# A minibinder for a strand and helix of dynein light chain

The surface this binder covers on dynein light chain, from Pentapetalae, consists of the N-terminal strand and the neighbouring helix. The strand offers backbone hydrogen bonds, while the helix presents hydrophobic side chains followed by arginines.

Target sequence: MLTVRILAADMPGFMQAHAFRCARTTLDSLEKFSSKHMAFNLKKEFDKGYGPAWHCIVGSSFGSFVTHSTGCFLYFSMDKLYILLFKTKVRSNAPH

Starting binder, 92 residues: MSEEEEDFSELEKLEEEEEDGFIIEFYRLKREGKPDALYVVLQYGNNYAVAIVENGEVVVDVSNLSPEISRKVLSRLRKRFPGYKLKVKSSQ

A model of the two together, with the target as the first chain:
């Protein structure tokens, strides 16, 4: 049984649904849960689908305050796991 | 229209179906001060759409989708929710 709580959002519904599916799929595919693996999968999927630079933080307890691109922010829980996913601009002098 | 960013307080997964190339997930949507609604996620390949079903209506946003995928999504919703009034949001 899966319960998703949308704690804060500035993101189109289809993108939110994509995040929920990606998170669920990641949980289902792991023999041993890893917060780092969840964060990596979400970031990778969103960079691919919506362009860089996405950031993702996963844990059971954390504080956060971030600046994000308009329409690119989602803070949600999946059961007891809290997930923060947001996009920022790519730095102009970043390596390829 | 409702504020999409504020409409999704809590989603409780009810079931999942696969049919005609779609993965369709059904959730009970709980919002403060409102009756529960059905939140339907439709996935076709790498395309996602969300429909809200309540009060005899299906409201879906297909503005992120190509015309062909939009047509498939709408056809699938009509088949799944016969007799409901289908309302399509557009980015226009």
């Amino acid at each position: 049984m899966l319960t998703v709580r949308i704690l804060a959002a500035d993101m189109p519904g289809f993108m939110q649904a994509h995040a929920f599916r990606c998170a669920r799929t990641t949980l289902d595919s792991l023999e041993k849960f890893s917060s780092k693996h969840m964060a990596f999968n979400l970031k990778k999927e969103f960079d691919k689908g919506y362009g860089p630079a996405w950031h993702c933080i996963v844990g059971s307890s954390f504080g956060s305050f971030v600046t994000h691109s308009t329409g690119c922010f989602l803070y949600f829980s999946m059961d007891k796991l809290y997930i923060l996913l947001f996009k920022t601009k790519v730095r102009s002098n970043a390596p390829h | 229209m409702s504020e999409e960013e504020e409409d999704f307080s809590e989603l409780e997964k009810l079931e999942e179906e696969e049919e005609d190339g779609f993965i369709i997930e059904f959730y009970r949507l709980k919002r403060e001060g409102k009756p529960d609604a059905l939140y339907v996620v439709l996935q076709y390949g790498n395309n996602y759409a969300v429909a809200i079903v309540e009060n005899g209506e299906v409201v879906v946003d297909v503005s992120n989708l190509s015309p062909e995928i939009s047509r498939k999504v709408l056809s699938r919703l009509r088949k799944r929710f016969p007799g409901y009034k289908l309302k399509v949001k557009s980015s226009q």

The structures and binding effects described here all come from computational prediction, not from experiment.

Binder S9, L11 and K13 pair with the backbone of target I6, V4 and L2, and the binder's other strands lie across the helix. Each step edits the template, meaning the best design so far. Edited residues always belong to the binder.

## Step 1: S9->A

S9 hydrogen-bonds to target I6 through its backbone. The edit is expected to leave affinity about the same, and is not kept. Alanine retains the bond, which needs no side chain, and adds packing against I6 that apparently counts for little.

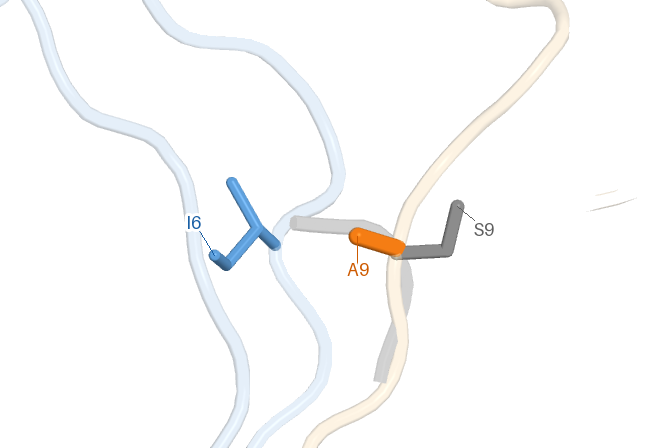
S9->A beside target I6, with the old side chain gray, the new one orange and target residues blue. The close-ups each come from a single predicted structure, whose polar contacts are dashed; the text counts only contacts that most of the models share.

## Step 2: E10->L, L11->F, E12->Q, Y27->F

E10 lies against target T3 and salt-bridges R5, while L11 pairs with V4 and rests on F20. E12 touches target M1, and Y27 grazes L2. Together the edits are expected to reduce affinity sharply. The binder cannot be placed reliably, so any explanation is tentative: leucine cannot form the salt bridge, and phenylalanine may crowd F20.

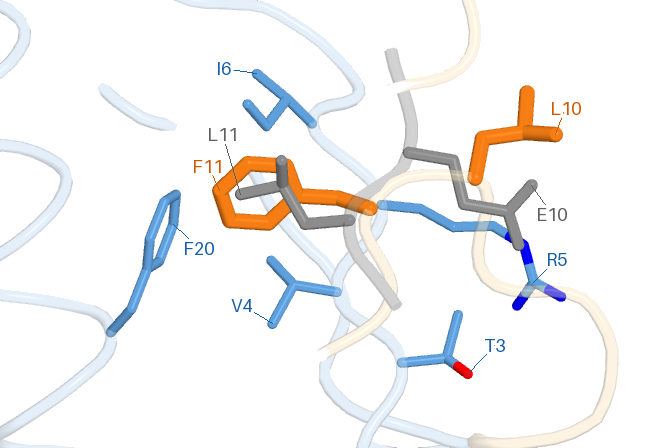
L11->F and E10->L, overlaid on the template's pose, with target T3, V4, R5, I6 and F20.

## Step 3: F8->W, E10->D, L11->W, Y48->L

F8 brushes target I6, E10 contacts T3 and R5, and L11 meets V4 and F20. Y48 spreads over target F14, A17, H18 and R21. This set is expected to hurt badly, and no dependable complex emerges. Tryptophan may be too bulky at position 11, and leucine would probably cover less of the helix than tyrosine.

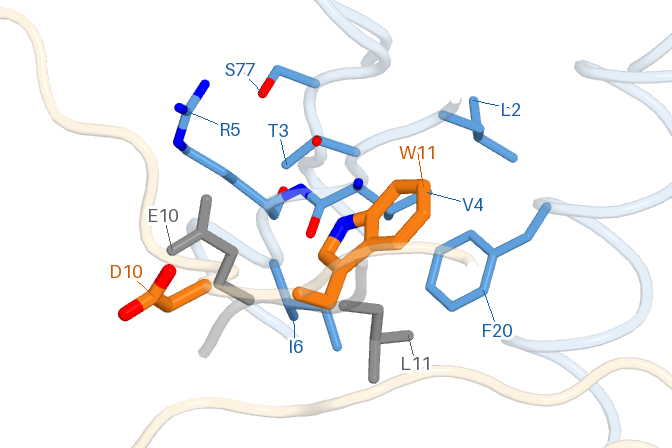
L11->W and E10->D, superposed on the template's pose, near target T3, V4, R5 and F20.

## Step 4: E12->R, E25->L, Y27->I, Q43->E

E12 rests on target M1 and E25 salt-bridges R21, while Y27 and Q43 only skim target L2 and R21, respectively. The edits are expected to reduce affinity greatly. The binder sits differently, with L25 against target R21 and R24, I27 against V4 and F20, and R12 without a stable partner. E43 now bridges to target R21, which suggests that an ion pair there cannot by itself make up for the original arrangement.

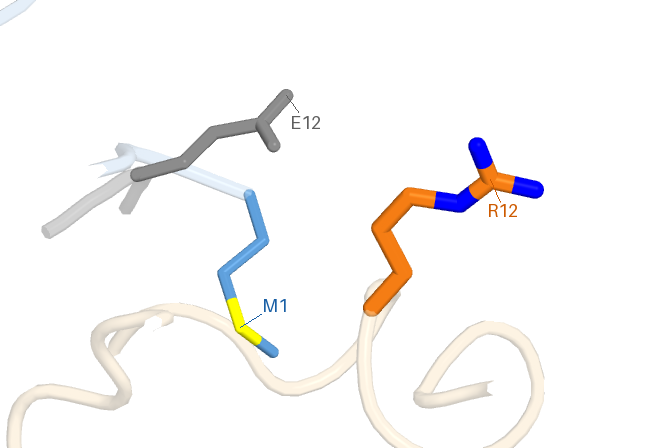
E12->R and target M1, with the old binder overlaid on the new pose.

## Step 5: S9->A, Q43->A, Y48->P, N64->H

S9 pairs with target I6, Q43 grazes R21, Y48 covers the helix, and N64 leans on F14. The combination is expected to hurt. P48 still reaches target A17, H18 and R21 but misses F14, which H64 touches. A9 and L11 gain packing on the target strand, yet K13 loses its backbone bond to L2, and binder E16 and I23 let go of R21. Proline, lacking an amide hydrogen, may distort its strand.

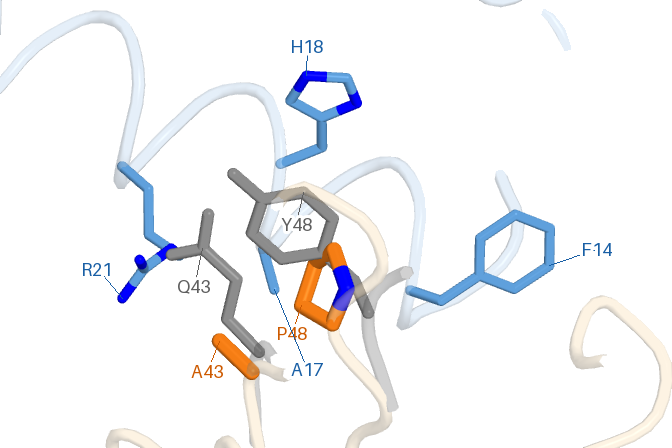
Y48->P and Q43->A facing target F14, A17, H18 and R21.

## Step 6: E6->N, S9->A, V59->S, N64->H

E6 and V59 have no lasting contact with the target, whereas S9 pairs with its I6 and N64 touches its F14. These edits are expected to enhance affinity, and all four enter the template. A9 adds packing on target I6, H64 lies on F14, and N6 and S59 remain unengaged. A histidine ring may suit F14, but that edit is not isolated here, and S9->A alone made little difference.

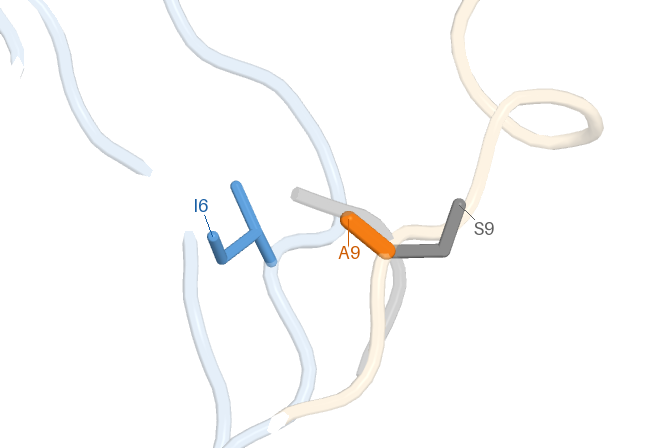
S9->A next to target I6.

## Step 7: V41->N

V41 sits against target A17. No appreciable change in affinity is expected, so valine stays. Asparagine keeps the packing and hydrogen-bonds to the A17 backbone, but binder E16 loses its bridge to target R21 and binder V50 leaves G13. The gain and losses may cancel.

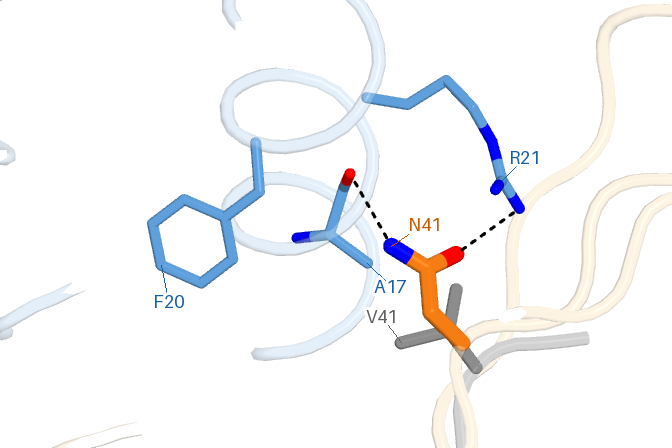
V41->N with target A17, F20 and R21.

## Step 8: F8->E

In this template F8 lies against target L7. The edit is expected neither to help nor to hurt, and is set aside. Glutamate also reaches L7, suggesting that this loop contact does not need an aromatic ring.

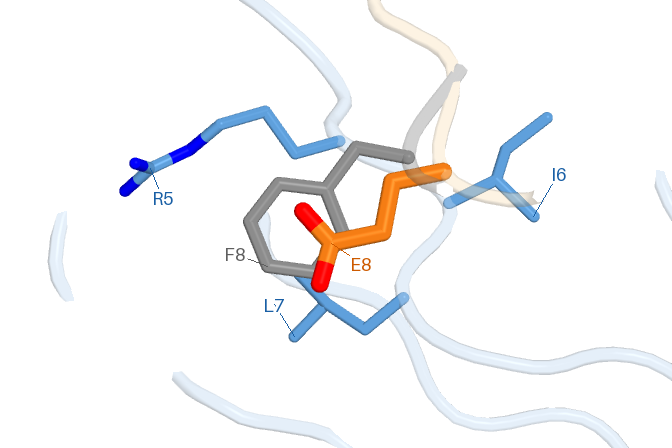
F8->E alongside target R5, I6 and L7.

## Step 9: E4->D, E25->D, V41->F, Y48->E

E4 skims target A8 and A9, and E25 bridges both R21 and R24. V41 touches target A17, and Y48 covers F14, H18 and R21. The set is expected to hurt severely, with no trustworthy placement of the binder. Three helix contacts change at once, so shorter reach at 25, crowding at 41 and the missing ring at 48 are all plausible causes.

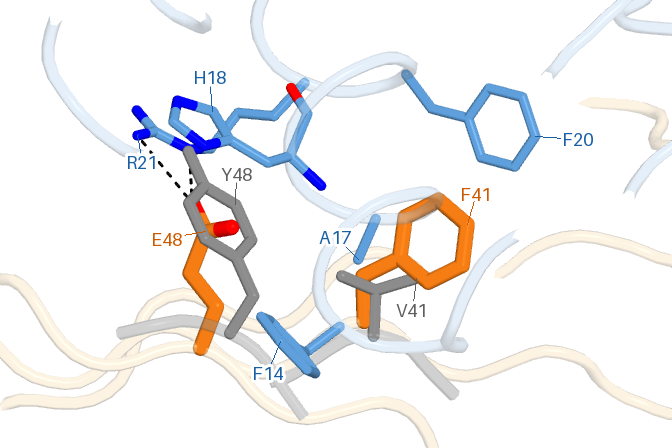
Y48->E and V41->F with target F14, A17, H18, F20 and R21.

## Step 10: A9->V, L11->Y, A49->Y, H64->I

A9 pairs with and touches target I6, and L11 engages V4 and F20. H64 rests on target F14, which A49 only brushes. These changes are expected to reduce affinity steeply. The binding geometry is uncertain, so contacts cannot explain the result, although an aromatic residue at 11 recalls steps 2 and 3.

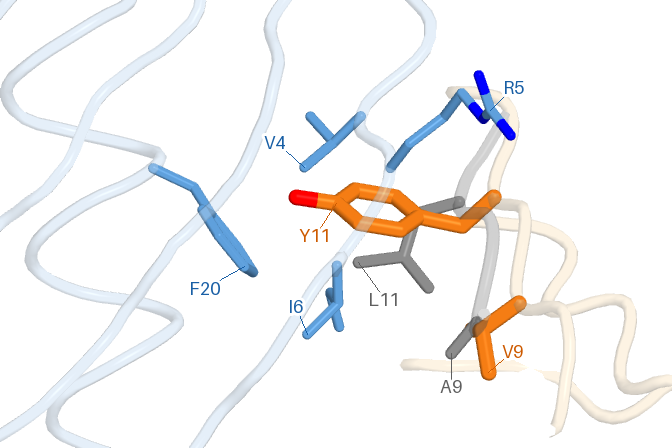
L11->Y and A9->V, placed on the template's pose, with target V4, R5, I6 and F20.

## Step 11: E4->A, A9->S, Y48->E, A49->I

Binder E4 grazes target A8 and A9, while the binder's own A9 sits on target I6. Y48 covers target F14, H18 and R21, and A49 skims F14. The edits are expected to hurt a great deal. E48 touches target A17 and H18 and salt-bridges R21, but neither it nor I49 holds F14, and S9 gives up the packing on I6. Binder K13, E16 and I23 lose the same contacts as in step 5. An added ion pair seems a poor substitute for tyrosine's broad face.

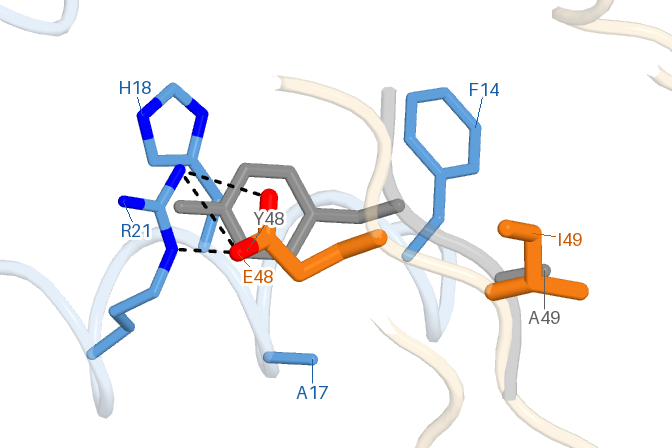
Y48->E and A49->I opposite target F14, A17, H18 and R21.

## Step 12: H64->V

H64 leans on target F14. This single edit is expected to reduce affinity, so histidine remains. Valine touches F14 too, and the contacts alone do not explain the difference. A small branched side chain may fit the ring less well than a flat or longer polar one.

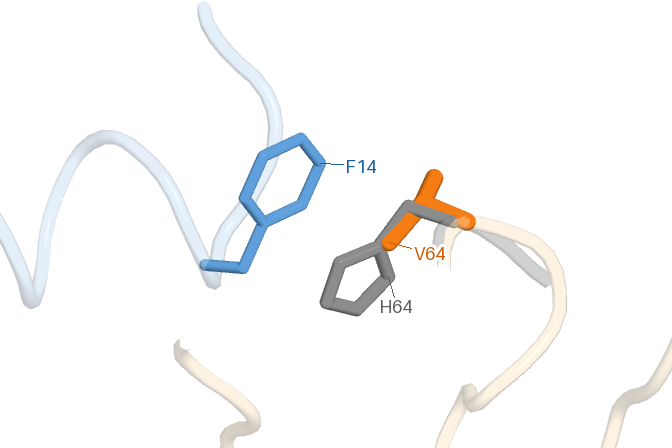
H64->V beside target F14.

## Step 13: K13->L

K13 pairs with and lies against target L2, its positive charge close to target R24. The edit is expected to help, and joins the template. Leucine preserves both interactions with L2. Binder E25 and V41 gain packing on target R21, while E16 and I23 lose their contacts with it. The likely benefit is relief of charge repulsion, along with a more hydrophobic partner for L2.

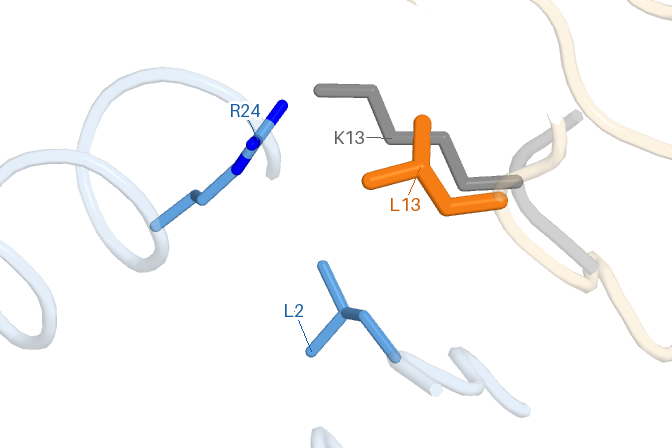
K13->L with target L2 and R24.

## Step 14: A9->V, L11->G, Q43->N, Y48->W

A9 sits on target I6, and L11 on V4 and F20. Q43 now hydrogen-bonds to target R21, and Y48 covers F14, H18 and R21. The combination is expected to reduce affinity heavily, and yields no reliable binding mode. Glycine removes the side chain at 11 and may loosen the strand, while the shorter asparagine may fail to reach R21. Tryptophan's own effect cannot be separated out.

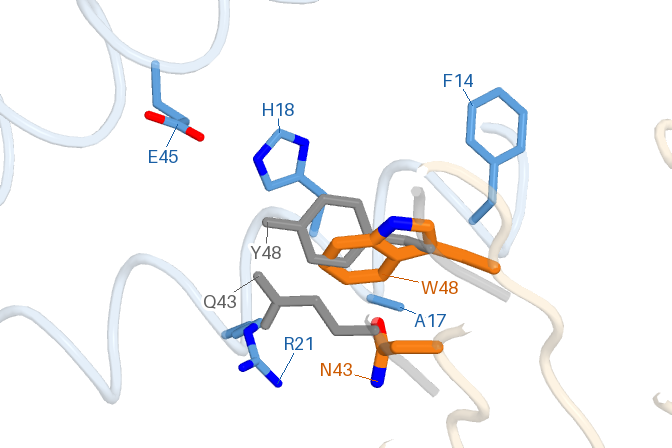
Y48->W and Q43->N with target F14, A17, H18, R21 and E45.

## Step 15: M1->T, A9->F, L11->Y, L13->V

Binder M1 brushes target Y75, and A9, L11 and L13 pair with and pack against target I6, V4 and L2, with L11 also on F20. The edits are expected to hurt substantially. The backbone pairing survives and Y11 even gains contact with target I6, but F9 does not pack there and T1 is disengaged. Binder E16 switches from target R24 to R21, and V41 loses R21. Perhaps bulky strand residues shift the sheet against the helix.

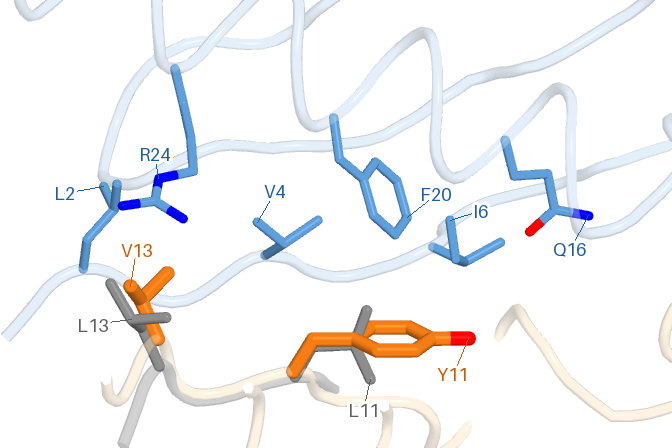
L11->Y and L13->V among target L2, V4, I6, Q16, F20 and R24.

## Step 16: A9->L, E16->Y, V41->W, H64->F

A9 meets target I6, E16 salt-bridges R24, V41 lies on A17 and R21, and H64 touches F14. This set is expected to reduce affinity by a wide margin, and the binder's position is unresolved. Tyrosine cannot keep the salt bridge, and tryptophan may not fit where the sheet approaches target A17.

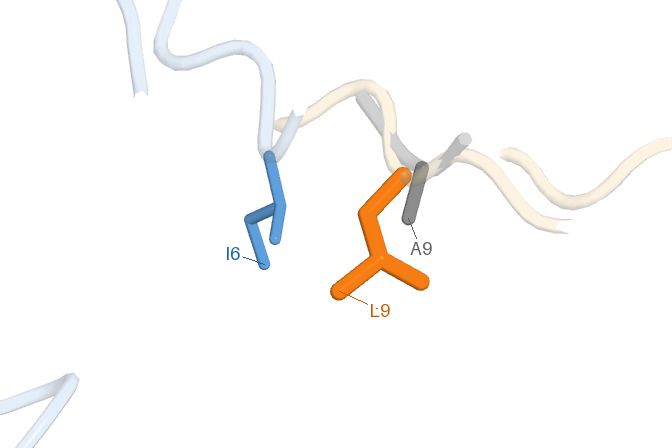
A9->L, overlaid on the template's pose, beside target I6.

## Step 17: F8->K, A9->E, E25->Y, V41->Y

F8 and A9 rest on target L7 and I6, E25 bridges R21 and R24, and V41 contacts A17 and R21. Together these edits are expected to hurt greatly. With no convincing complex to inspect, the likely suspects are the loss of the acid facing the arginines and another large ring at 41.

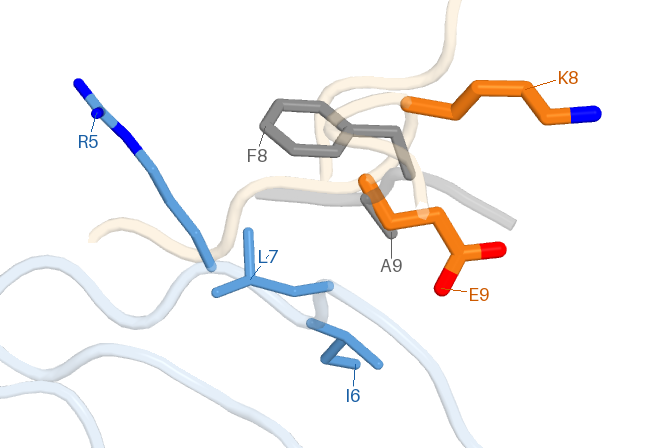
A9->E and F8->K near target R5, I6 and L7.

## Step 18: D7->Y, F8->Y, E12->R, H64->Q

D7 grazes target I6, F8 lies on L7, E12 on M1, and H64 on F14. Affinity is expected to stay roughly level, and the template is unchanged. Y7 now touches target L7, Y8 packs against I6 and bonds to its backbone, and Q64 keeps F14. Binder Y48 gains target A17, whereas R12 leaves M1 and only skims L2 and T3. These peripheral positions may be tolerant, or their effects may offset one another.

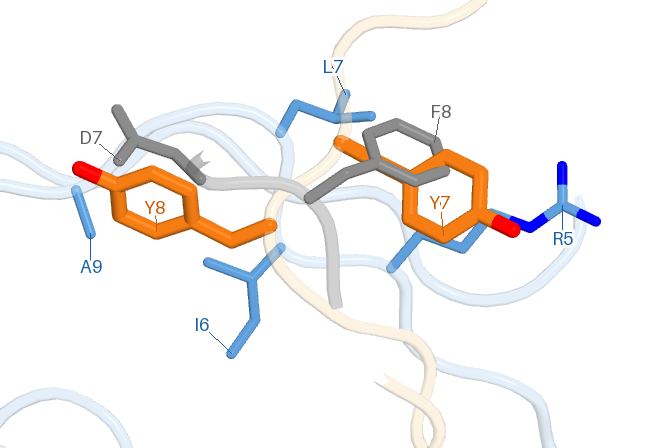
F8->Y and D7->Y with target R5, I6, L7 and A9.

## The best design

The best design is the template from step 13, carrying E6->N, S9->A, K13->L, V59->S and N64->H. Together these edits are expected to enhance affinity greatly over the start, and the interface is predicted with confidence.

Final sequence: MSEEENDFAELELLEEEEEDGFIIEFYRLKREGKPDALYVVLQYGNNYAVAIVENGEVSVDVSHLSPEISRKVLSRLRKRFPGYKLKVKSSQ

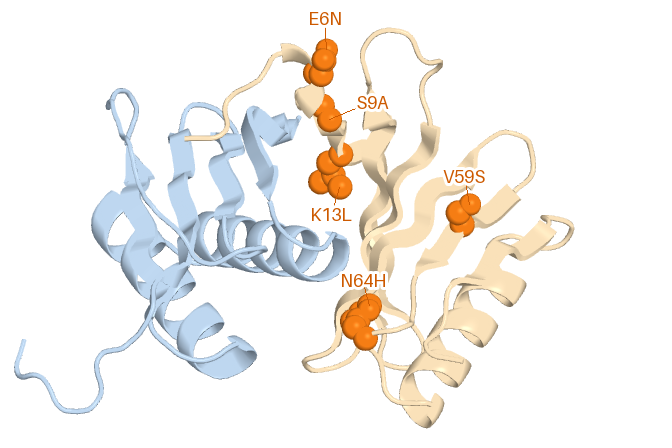
The whole final complex, with the target pale blue, the binder pale orange and side chains that differ from the start as orange spheres.

## What this target wants

The predictions favor a binder strand that pairs with target I6, V4 and L2 and carries modest aliphatic side chains: alanine at 9, where serine does about as well, and leucine at 11 and 13. Leucine in place of lysine at 13, near target R24, is the only gain traced to a single edit. The best design meets the target's arginines with acids, E10 for R5, E16 for R24 and E25 for both R21 and R24, while Q43 hydrogen-bonds to R21.

Over the helix, the predictions favor a compact residue at 41 against target A17, tyrosine at 48 across F14, H18 and R21, and histidine over valine at 64 beside F14. Binder position 8 appears permissive.

They disfavor designs with aromatic rings at 11 or 41, residues larger than alanine or serine at 9, or replacements for E25 or Y48, though these warnings all rest on edits made in groups. An extra hydrogen bond or salt bridge does not necessarily raise predicted affinity when existing contacts are lost along with it.